A nanobody against a Burkholderiales thioredoxin

The nanobody examined here covers a largely hydrophobic surface of a thiol reductase thioredoxin from Burkholderiales. This surface runs from the target's cysteine pair across neighbouring proline-containing loops to an adjacent strand and helix.

Target sequence: MGSQAVPALPASQDRAWWVVCFCAQWCGVCREFRDAFDALAQQQPALRMAWVDVEDDEDIVGDLDVETFPTILVAGEGRVRFFGPVLPQMAVLARMVAVLQAGKDEGEADAAAQALFQRVLGSR

Starting binder sequence: QLQLVESGGGLVQAGGSLRLSCTASGSTYQMGWFRQGPGKEREFVAVIEVESGSTYYVDSVKGRFTISRDNAKNTLYLQMNSLKSEDTAVYYCAAAETENLRPKYWGKGTRVTVSS

In silico complex, binder last:
Amino acid sequence: MGSQAVPALPASQDRAWWVVCFCAQWCGVCREFRDAFDALAQQQPALRMAWVDVEDDEDIVGDLDVETFPTILVAGEGRVRFFGPVLPQMAVLARMVAVLQAGKDEGEADAAAQALFQRVLGSR
Amino acid sequence: QLQLVESGGGLVQAGGSLRLSCTASGSTYQMGWFRQGPGKEREFVAVIEVESGSTYYVDSVKGRFTISRDNAKNTLYLQMNSLKSEDTAVYYCAAAETENLRPKYWGKGTRVTVSS
Repeated sequence: MGSQAVPALPASQDRAWWVVCFCAQWCGVCREFRDAFDALAQQQPALRMAWVDVEDDEDIVGDLDVETFPTILVAGEGRVRFFGPVLPQMAVLARMVAVLQAGKDEGEADAAAQALFQRVLGSR
Repeated sequence: QLQLVESGGGLVQAGGSLRLSCTASGSTYQMGWFRQGPGKEREFVAVIEVESGSTYYVDSVKGRFTISRDNAKNTLYLQMNSLKSEDTAVYYCAAAETENLRPKYWGKGTRVTVSS
């Protein structure tokens, strides 16, 4: 099951970095990637992590079309920095987060991804 | 603008084999395959890093599928053996733009149908 709940965030979470994975239980690569996702969370405890199952958590995903698994949302300081498909390896994920934190990737923030992130935050 | 063109799809009996090809119009960092089965989202299958030749596969295809690349021809291959009905899908070639390994360029797909 892919539903995620995270304890209520402290007042400083507006400066936090988030990594959110969007997947489905039927997707074999998603099940494999969950271990990598959890490992990254343990290696970088300052990251806020969430796992969203697009079938179980339809209210979070809403009408937004997540077409490809795995799909990742990375947000920093309240702003979505990346939303899209990724290759399902921990080293790749860690590298992508590091590049975004350093400002070395343009990323894209659009209103739909930003609204999606706000729904993820509201579900916590 | 990078263009990716897949070929090699078709109808095949369960247990059979098929080889997909994808030709890229220019340089890539990583190339891979995704697939979209009926009524499902597209999912990762396999990837190869262009420089190192390192590969990664989803577990459901390990031992049956082999990803490879001919760098001189800018062509990616997926050899699919021991095919199962669950492998029925449109297969998409994808290329990652940068070291952050996000698939940005996609082919139009090639259909693979595995009949039982």

Numbering is sequential along each chain and follows no antibody scheme. All structures and outcomes described here come from computation rather than measurement. Each round makes one mutation in the parent, the best design up to that point.

1. Y56N replaces a framework tyrosine that hydrogen-bonds to target E32 and rests against P88 and Q89. Relative to the parent, predicted affinity is lowered, and the mutation is dropped. Asparagine only grazes target E32 and P88, probably because it is too short to supply the ring's packing.

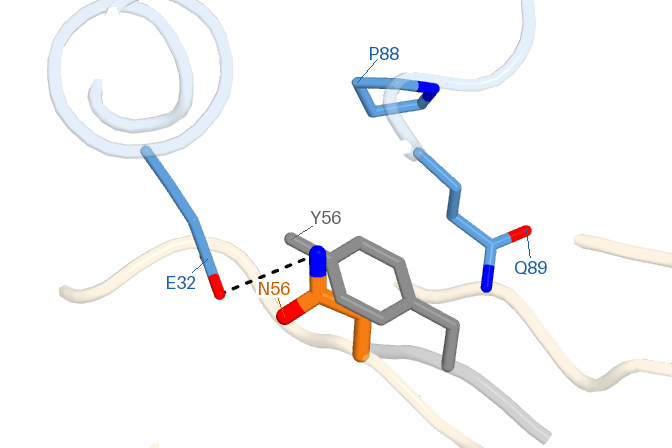
Y56N is shown with the old side chain in gray, the new one in orange, and target E32, P88 and Q89 in blue. Only one of the repeated predictions is pictured each time, with dashes for its possible hydrogen bonds; only those that persist from model to model count as bonds in the text.

2. Y56F removes only the hydroxyl that bonds to target E32. The mutation appears inconsequential for predicted binding, so tyrosine stays. Phenylalanine still lies against target P88 and Q89, which, taken with round 1, suggests that the ring matters more than the hydrogen bond.

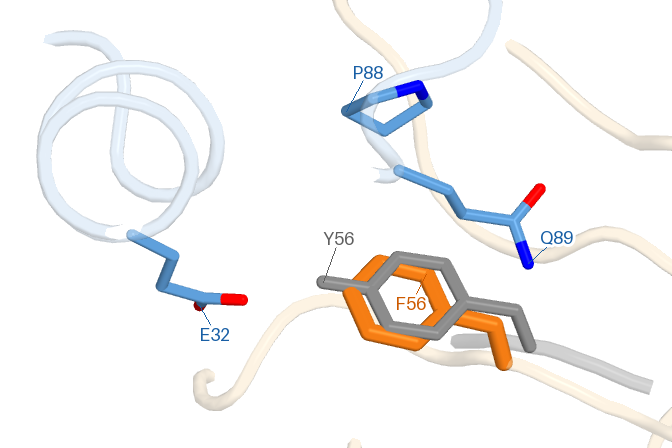
Y56F is shown beside target E32, P88 and Q89.

3. E99Q neutralizes a glutamate in CDR3, the binder's third variable loop, that makes marginal contact with target R95. With this change, the binder is expected to bind far more loosely, and the parent stands. The variant cannot be placed reliably on the target. Attraction between opposite charges, which needs no close packing, may be what is lost.

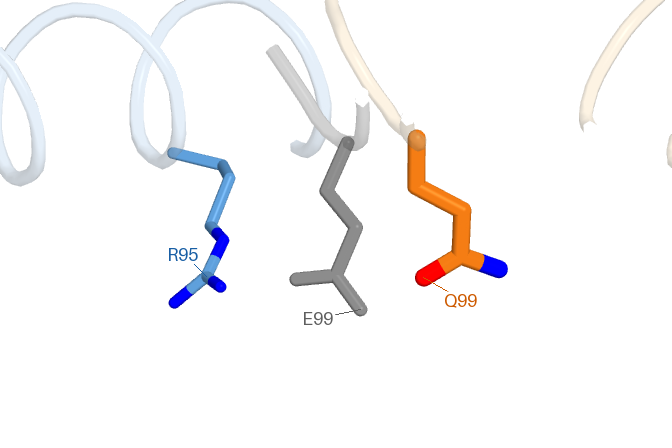
E99Q is laid onto the parent's pose near target R95.

4. Consider P103G, which removes a CDR3 proline lying against target P85 and V86. Predicted affinity falls sharply, and proline is retained. No dependable pose emerges. Glycine offers no side chain for packing and probably makes the loop more flexible.

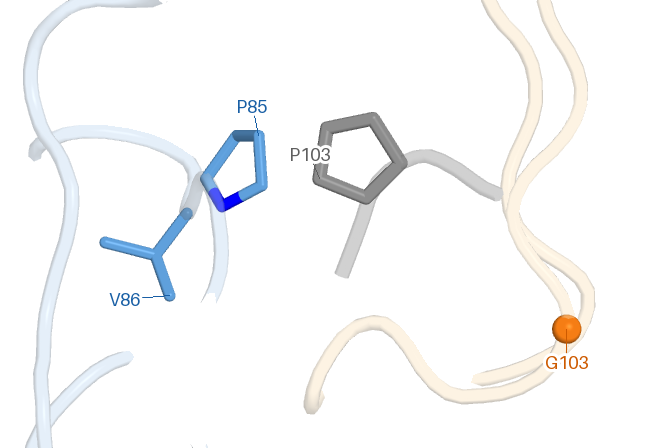
P103G is laid onto the parent's pose beside target P85 and V86.

5. E99I puts a branched hydrocarbon in place of the glutamate near target R95. It appears strongly detrimental to modelled binding and is discarded. The binder's placement is again uncertain. Since both polar and nonpolar neutral replacements fare badly, the negative charge seems important, although the sparse contacts cannot establish why.

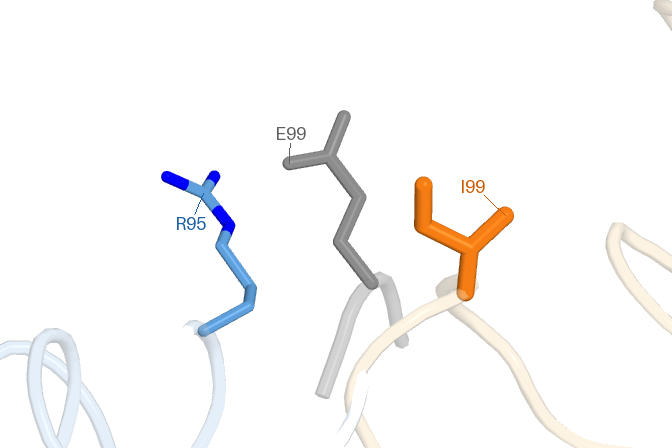
E99I is overlaid on the parent's pose near target R95.

6. R102K alters a CDR3 arginine that leans on target F82 and forms a salt bridge with D105. The variant is predicted to bind much more loosely, so arginine remains. No convincing complex is obtained. Positive charge alone seems insufficient, perhaps because lysine lacks arginine's flat guanidinium group and its hydrogen-bonding geometry.

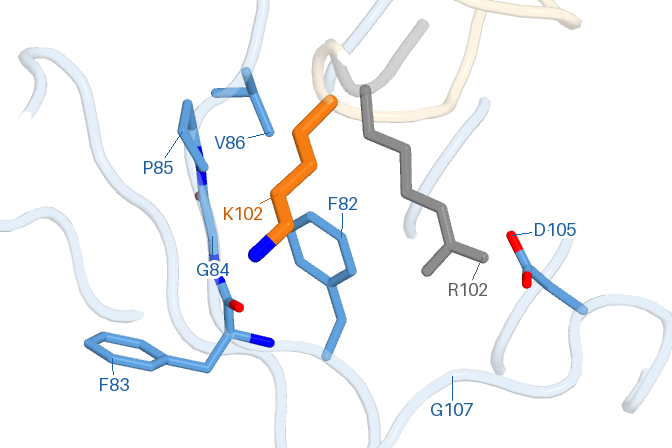
R102K is overlaid on the parent's pose among target residues including F82, P85 and D105.

7. Consider P103M, which exchanges the proline against target P85 and V86 for a long, flexible, nonpolar residue. Predicted affinity is raised, and this variant becomes the parent. Methionine contacts target V86 and L87, and its backbone hydrogen-bonds to that of P85. Greater reach and a backbone NH, which proline lacks, plausibly outweigh the accompanying loss of the salt bridge between binder R102 and target D105.

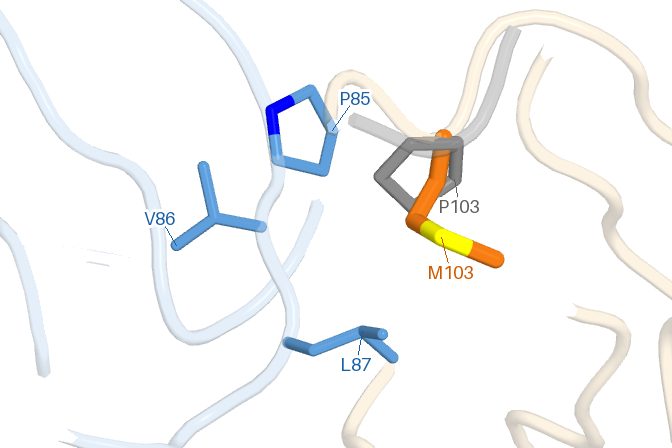
P103M is shown with target P85, V86 and L87.

8. M103K introduces a charge where methionine meets target P85, V86 and L87. It appears highly detrimental to predicted binding, and methionine is kept. The variant has no well-defined pose. Lysine is similarly long, but its charged tip is probably costly to bury against this nonpolar patch.

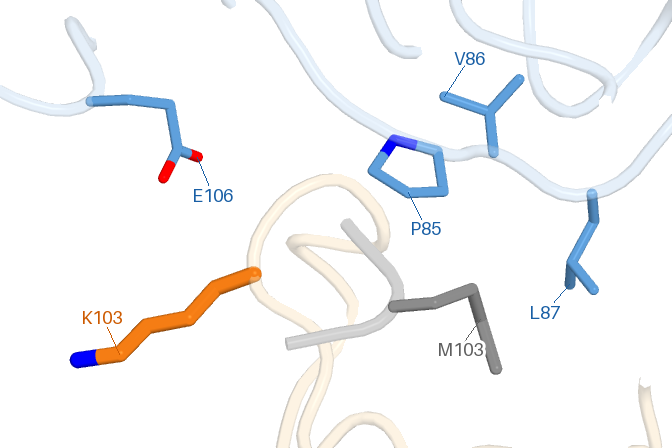
M103K is laid onto the parent's pose with target P85, V86, L87 and E106.

9. L101E makes acidic a CDR3 position where leucine touches target V92. The resulting binder is expected to bind more loosely and is set aside. It docks differently, with the glutamate just brushing target W26, E67, T68 and F69. Leucine's hydrophobic contact may therefore help fix the original orientation.

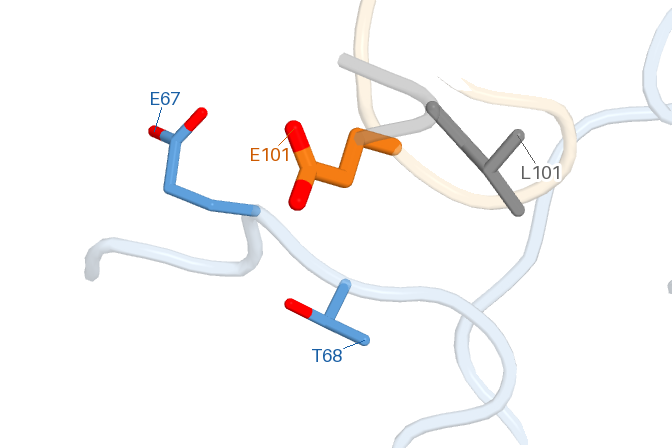
L101E is shown near target E67 and T68, with the parent laid onto the new pose.

10. Consider L101V, which shortens the side chain against target V92 while keeping it hydrophobic. Computed affinity drops steeply, and the parent is unchanged. The pose shifts, leaving valine in faint contact with target W26, E67 and F69, while binder E43 and W106 lose their packing against target W26 and T68, respectively. Reach and shape apparently matter as well as hydrophobicity.

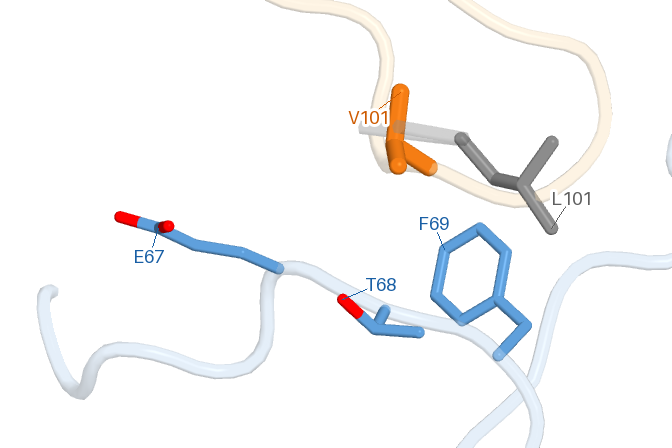
L101V is shown near target E67, T68 and F69, with the parent laid onto the new pose.

11. Q30I replaces a glutamine at the end of the binder's first variable loop that sits against target L87. It appears beneficial to predicted binding and is carried forward. Isoleucine touches the same leucine, presumably as a better nonpolar partner. Elsewhere, binder E41 is no longer close to the like-charged target E55, which may also help, and binder W106 loses contact with target T68.

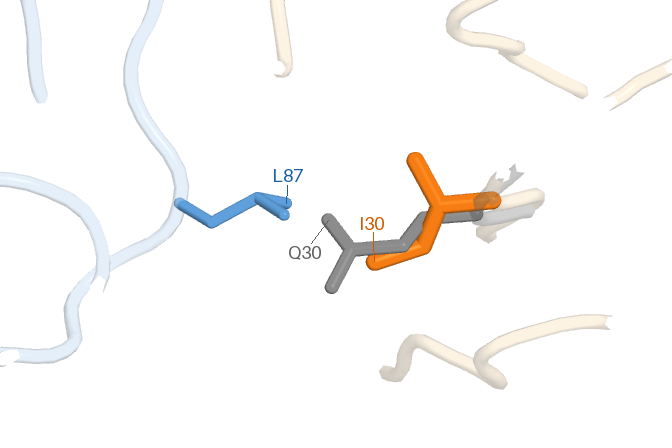
Q30I is shown beside target L87.

12. R102W substitutes a bulky aromatic residue for the arginine resting on target F82. With it, the binder is predicted to hold the target far more loosely, so arginine is retained. Tryptophan contacts target F82 and G107, and binder Y56 gains a hydrogen bond to target E32. These contacts do not explain the decline, though the lysine result also points to a specific need for arginine.

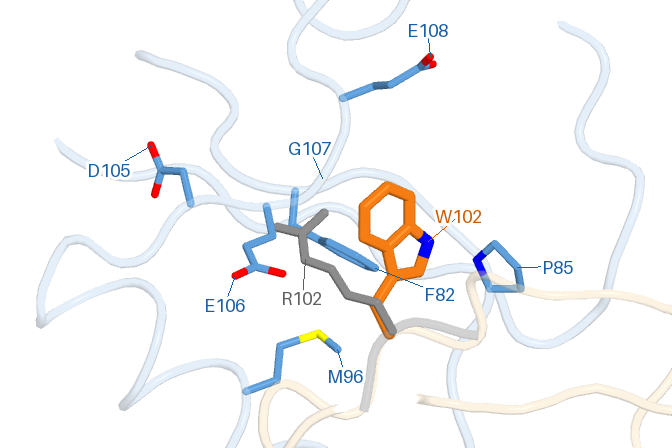
R102W is shown among target residues including F82, D105 and G107.

13. Consider L101P, at a leucine that now contacts target V92 and R95. Predicted affinity is lowered, and leucine stays. Proline meets target V92 and M96, while binder M103 regains its backbone bond to target P85 and binder W106 its contact with target T68. Proline's shorter reach or constrained backbone may offset these gains.

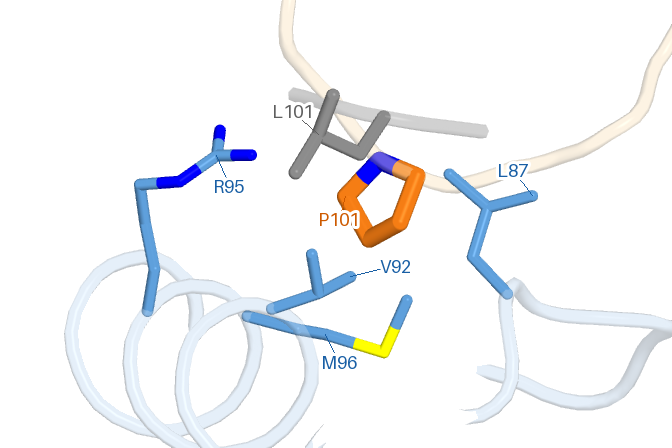
L101P is shown with target L87, V92, R95 and M96.

14. V47S places a small polar residue at a framework position that abuts target L87. It appears beneficial to modelled binding and enters the parent. Serine keeps that contact, binder F34 now also meets target L87, and binder R102 hydrogen-bonds to the backbone of target R81. The smaller side chain may allow the surrounding interface to settle more closely.

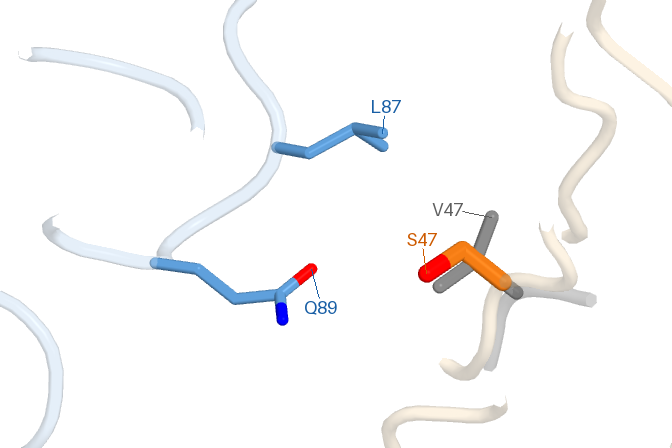
V47S is shown beside target L87 and Q89.

15. M103P restores the starting proline where methionine now lies against target L87. The revertant is expected to bind much more loosely and is not kept. Proline returns to target P85 and V86, and binder V58 gains contact with target G28, but binder R102 loses its bond to target R81. Because this parent lacks the backbone bond to target P85, methionine's advantage more likely comes from reaching L87.

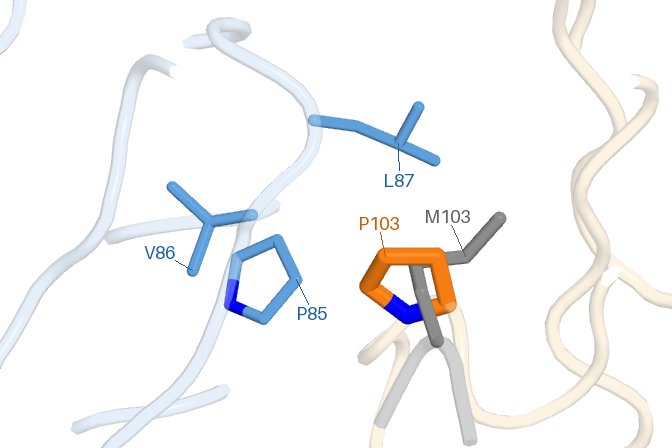
M103P is shown with target P85, V86 and L87.

16. Consider Y29W, which enlarges a tyrosine in the binder's first variable loop that hydrogen-bonds to target R95. Predicted affinity is reduced, and the parent stands. Tryptophan scarcely reaches target R95, and binder R102 loses its bond to target R81. These losses probably outweigh the renewed packing of binder M103 against target P85 and V86 and its restored backbone bond to P85.

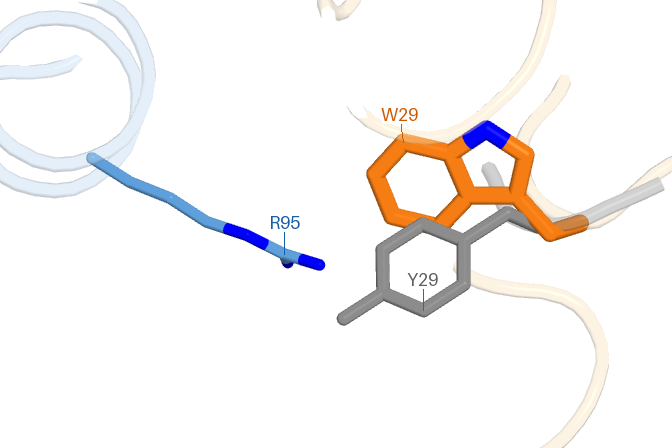
Y29W is shown beside target R95.

The best design is the parent established in round 14, carrying Q30I, V47S and P103M. It is predicted to bind far better than the starting nanobody, and its interface is modelled with confidence.

Final binder sequence: QLQLVESGGGLVQAGGSLRLSCTASGSTYIMGWFRQGPGKEREFVASIEVESGSTYYVDSVKGRFTISRDNAKNTLYLQMNSLKSEDTAVYYCAAAETENLRMKYWGKGTRVTVSS

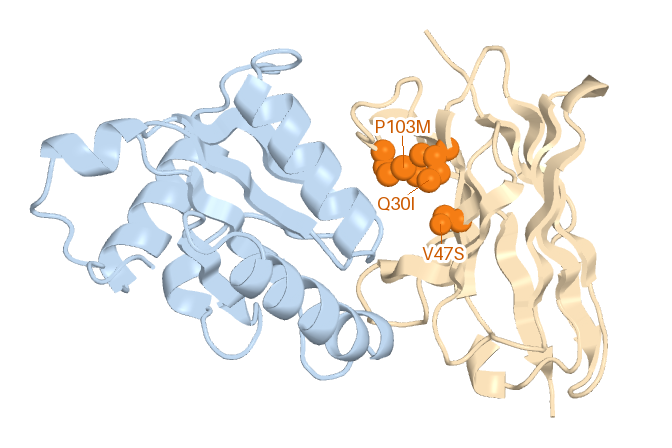
The final complex is shown with the target in pale blue, the binder in pale orange, and the side chains that differ from the start as orange spheres.

The predictions favor a binder that surrounds target L87 with the nonpolar side chains of I30, F34, F44 and M103, alongside a small serine at position 47. An aromatic ring at binder position 56 suits target P88 and Q89, and its hydroxyl seems optional. Binder residues 40 to 44, untested by mutation, cover target W26 and form backbone hydrogen bonds with target E67 and F69.

Along the adjacent helix and strand, the models prefer leucine at binder position 101, against target V92, R95 and M96. They favor arginine at 102, which in the final complex lies on target F82, bonds to the R81 backbone and again forms a salt bridge with D105. Near target R95, they favor a tyrosine at binder position 29 and a glutamate at 99. The changes they disfavor are neutralizing position 99, shortening or charging 101, exchanging arginine at 102 even for lysine, removing the ring at 56, and placing tryptophan at 29 or glycine, proline or lysine at 103.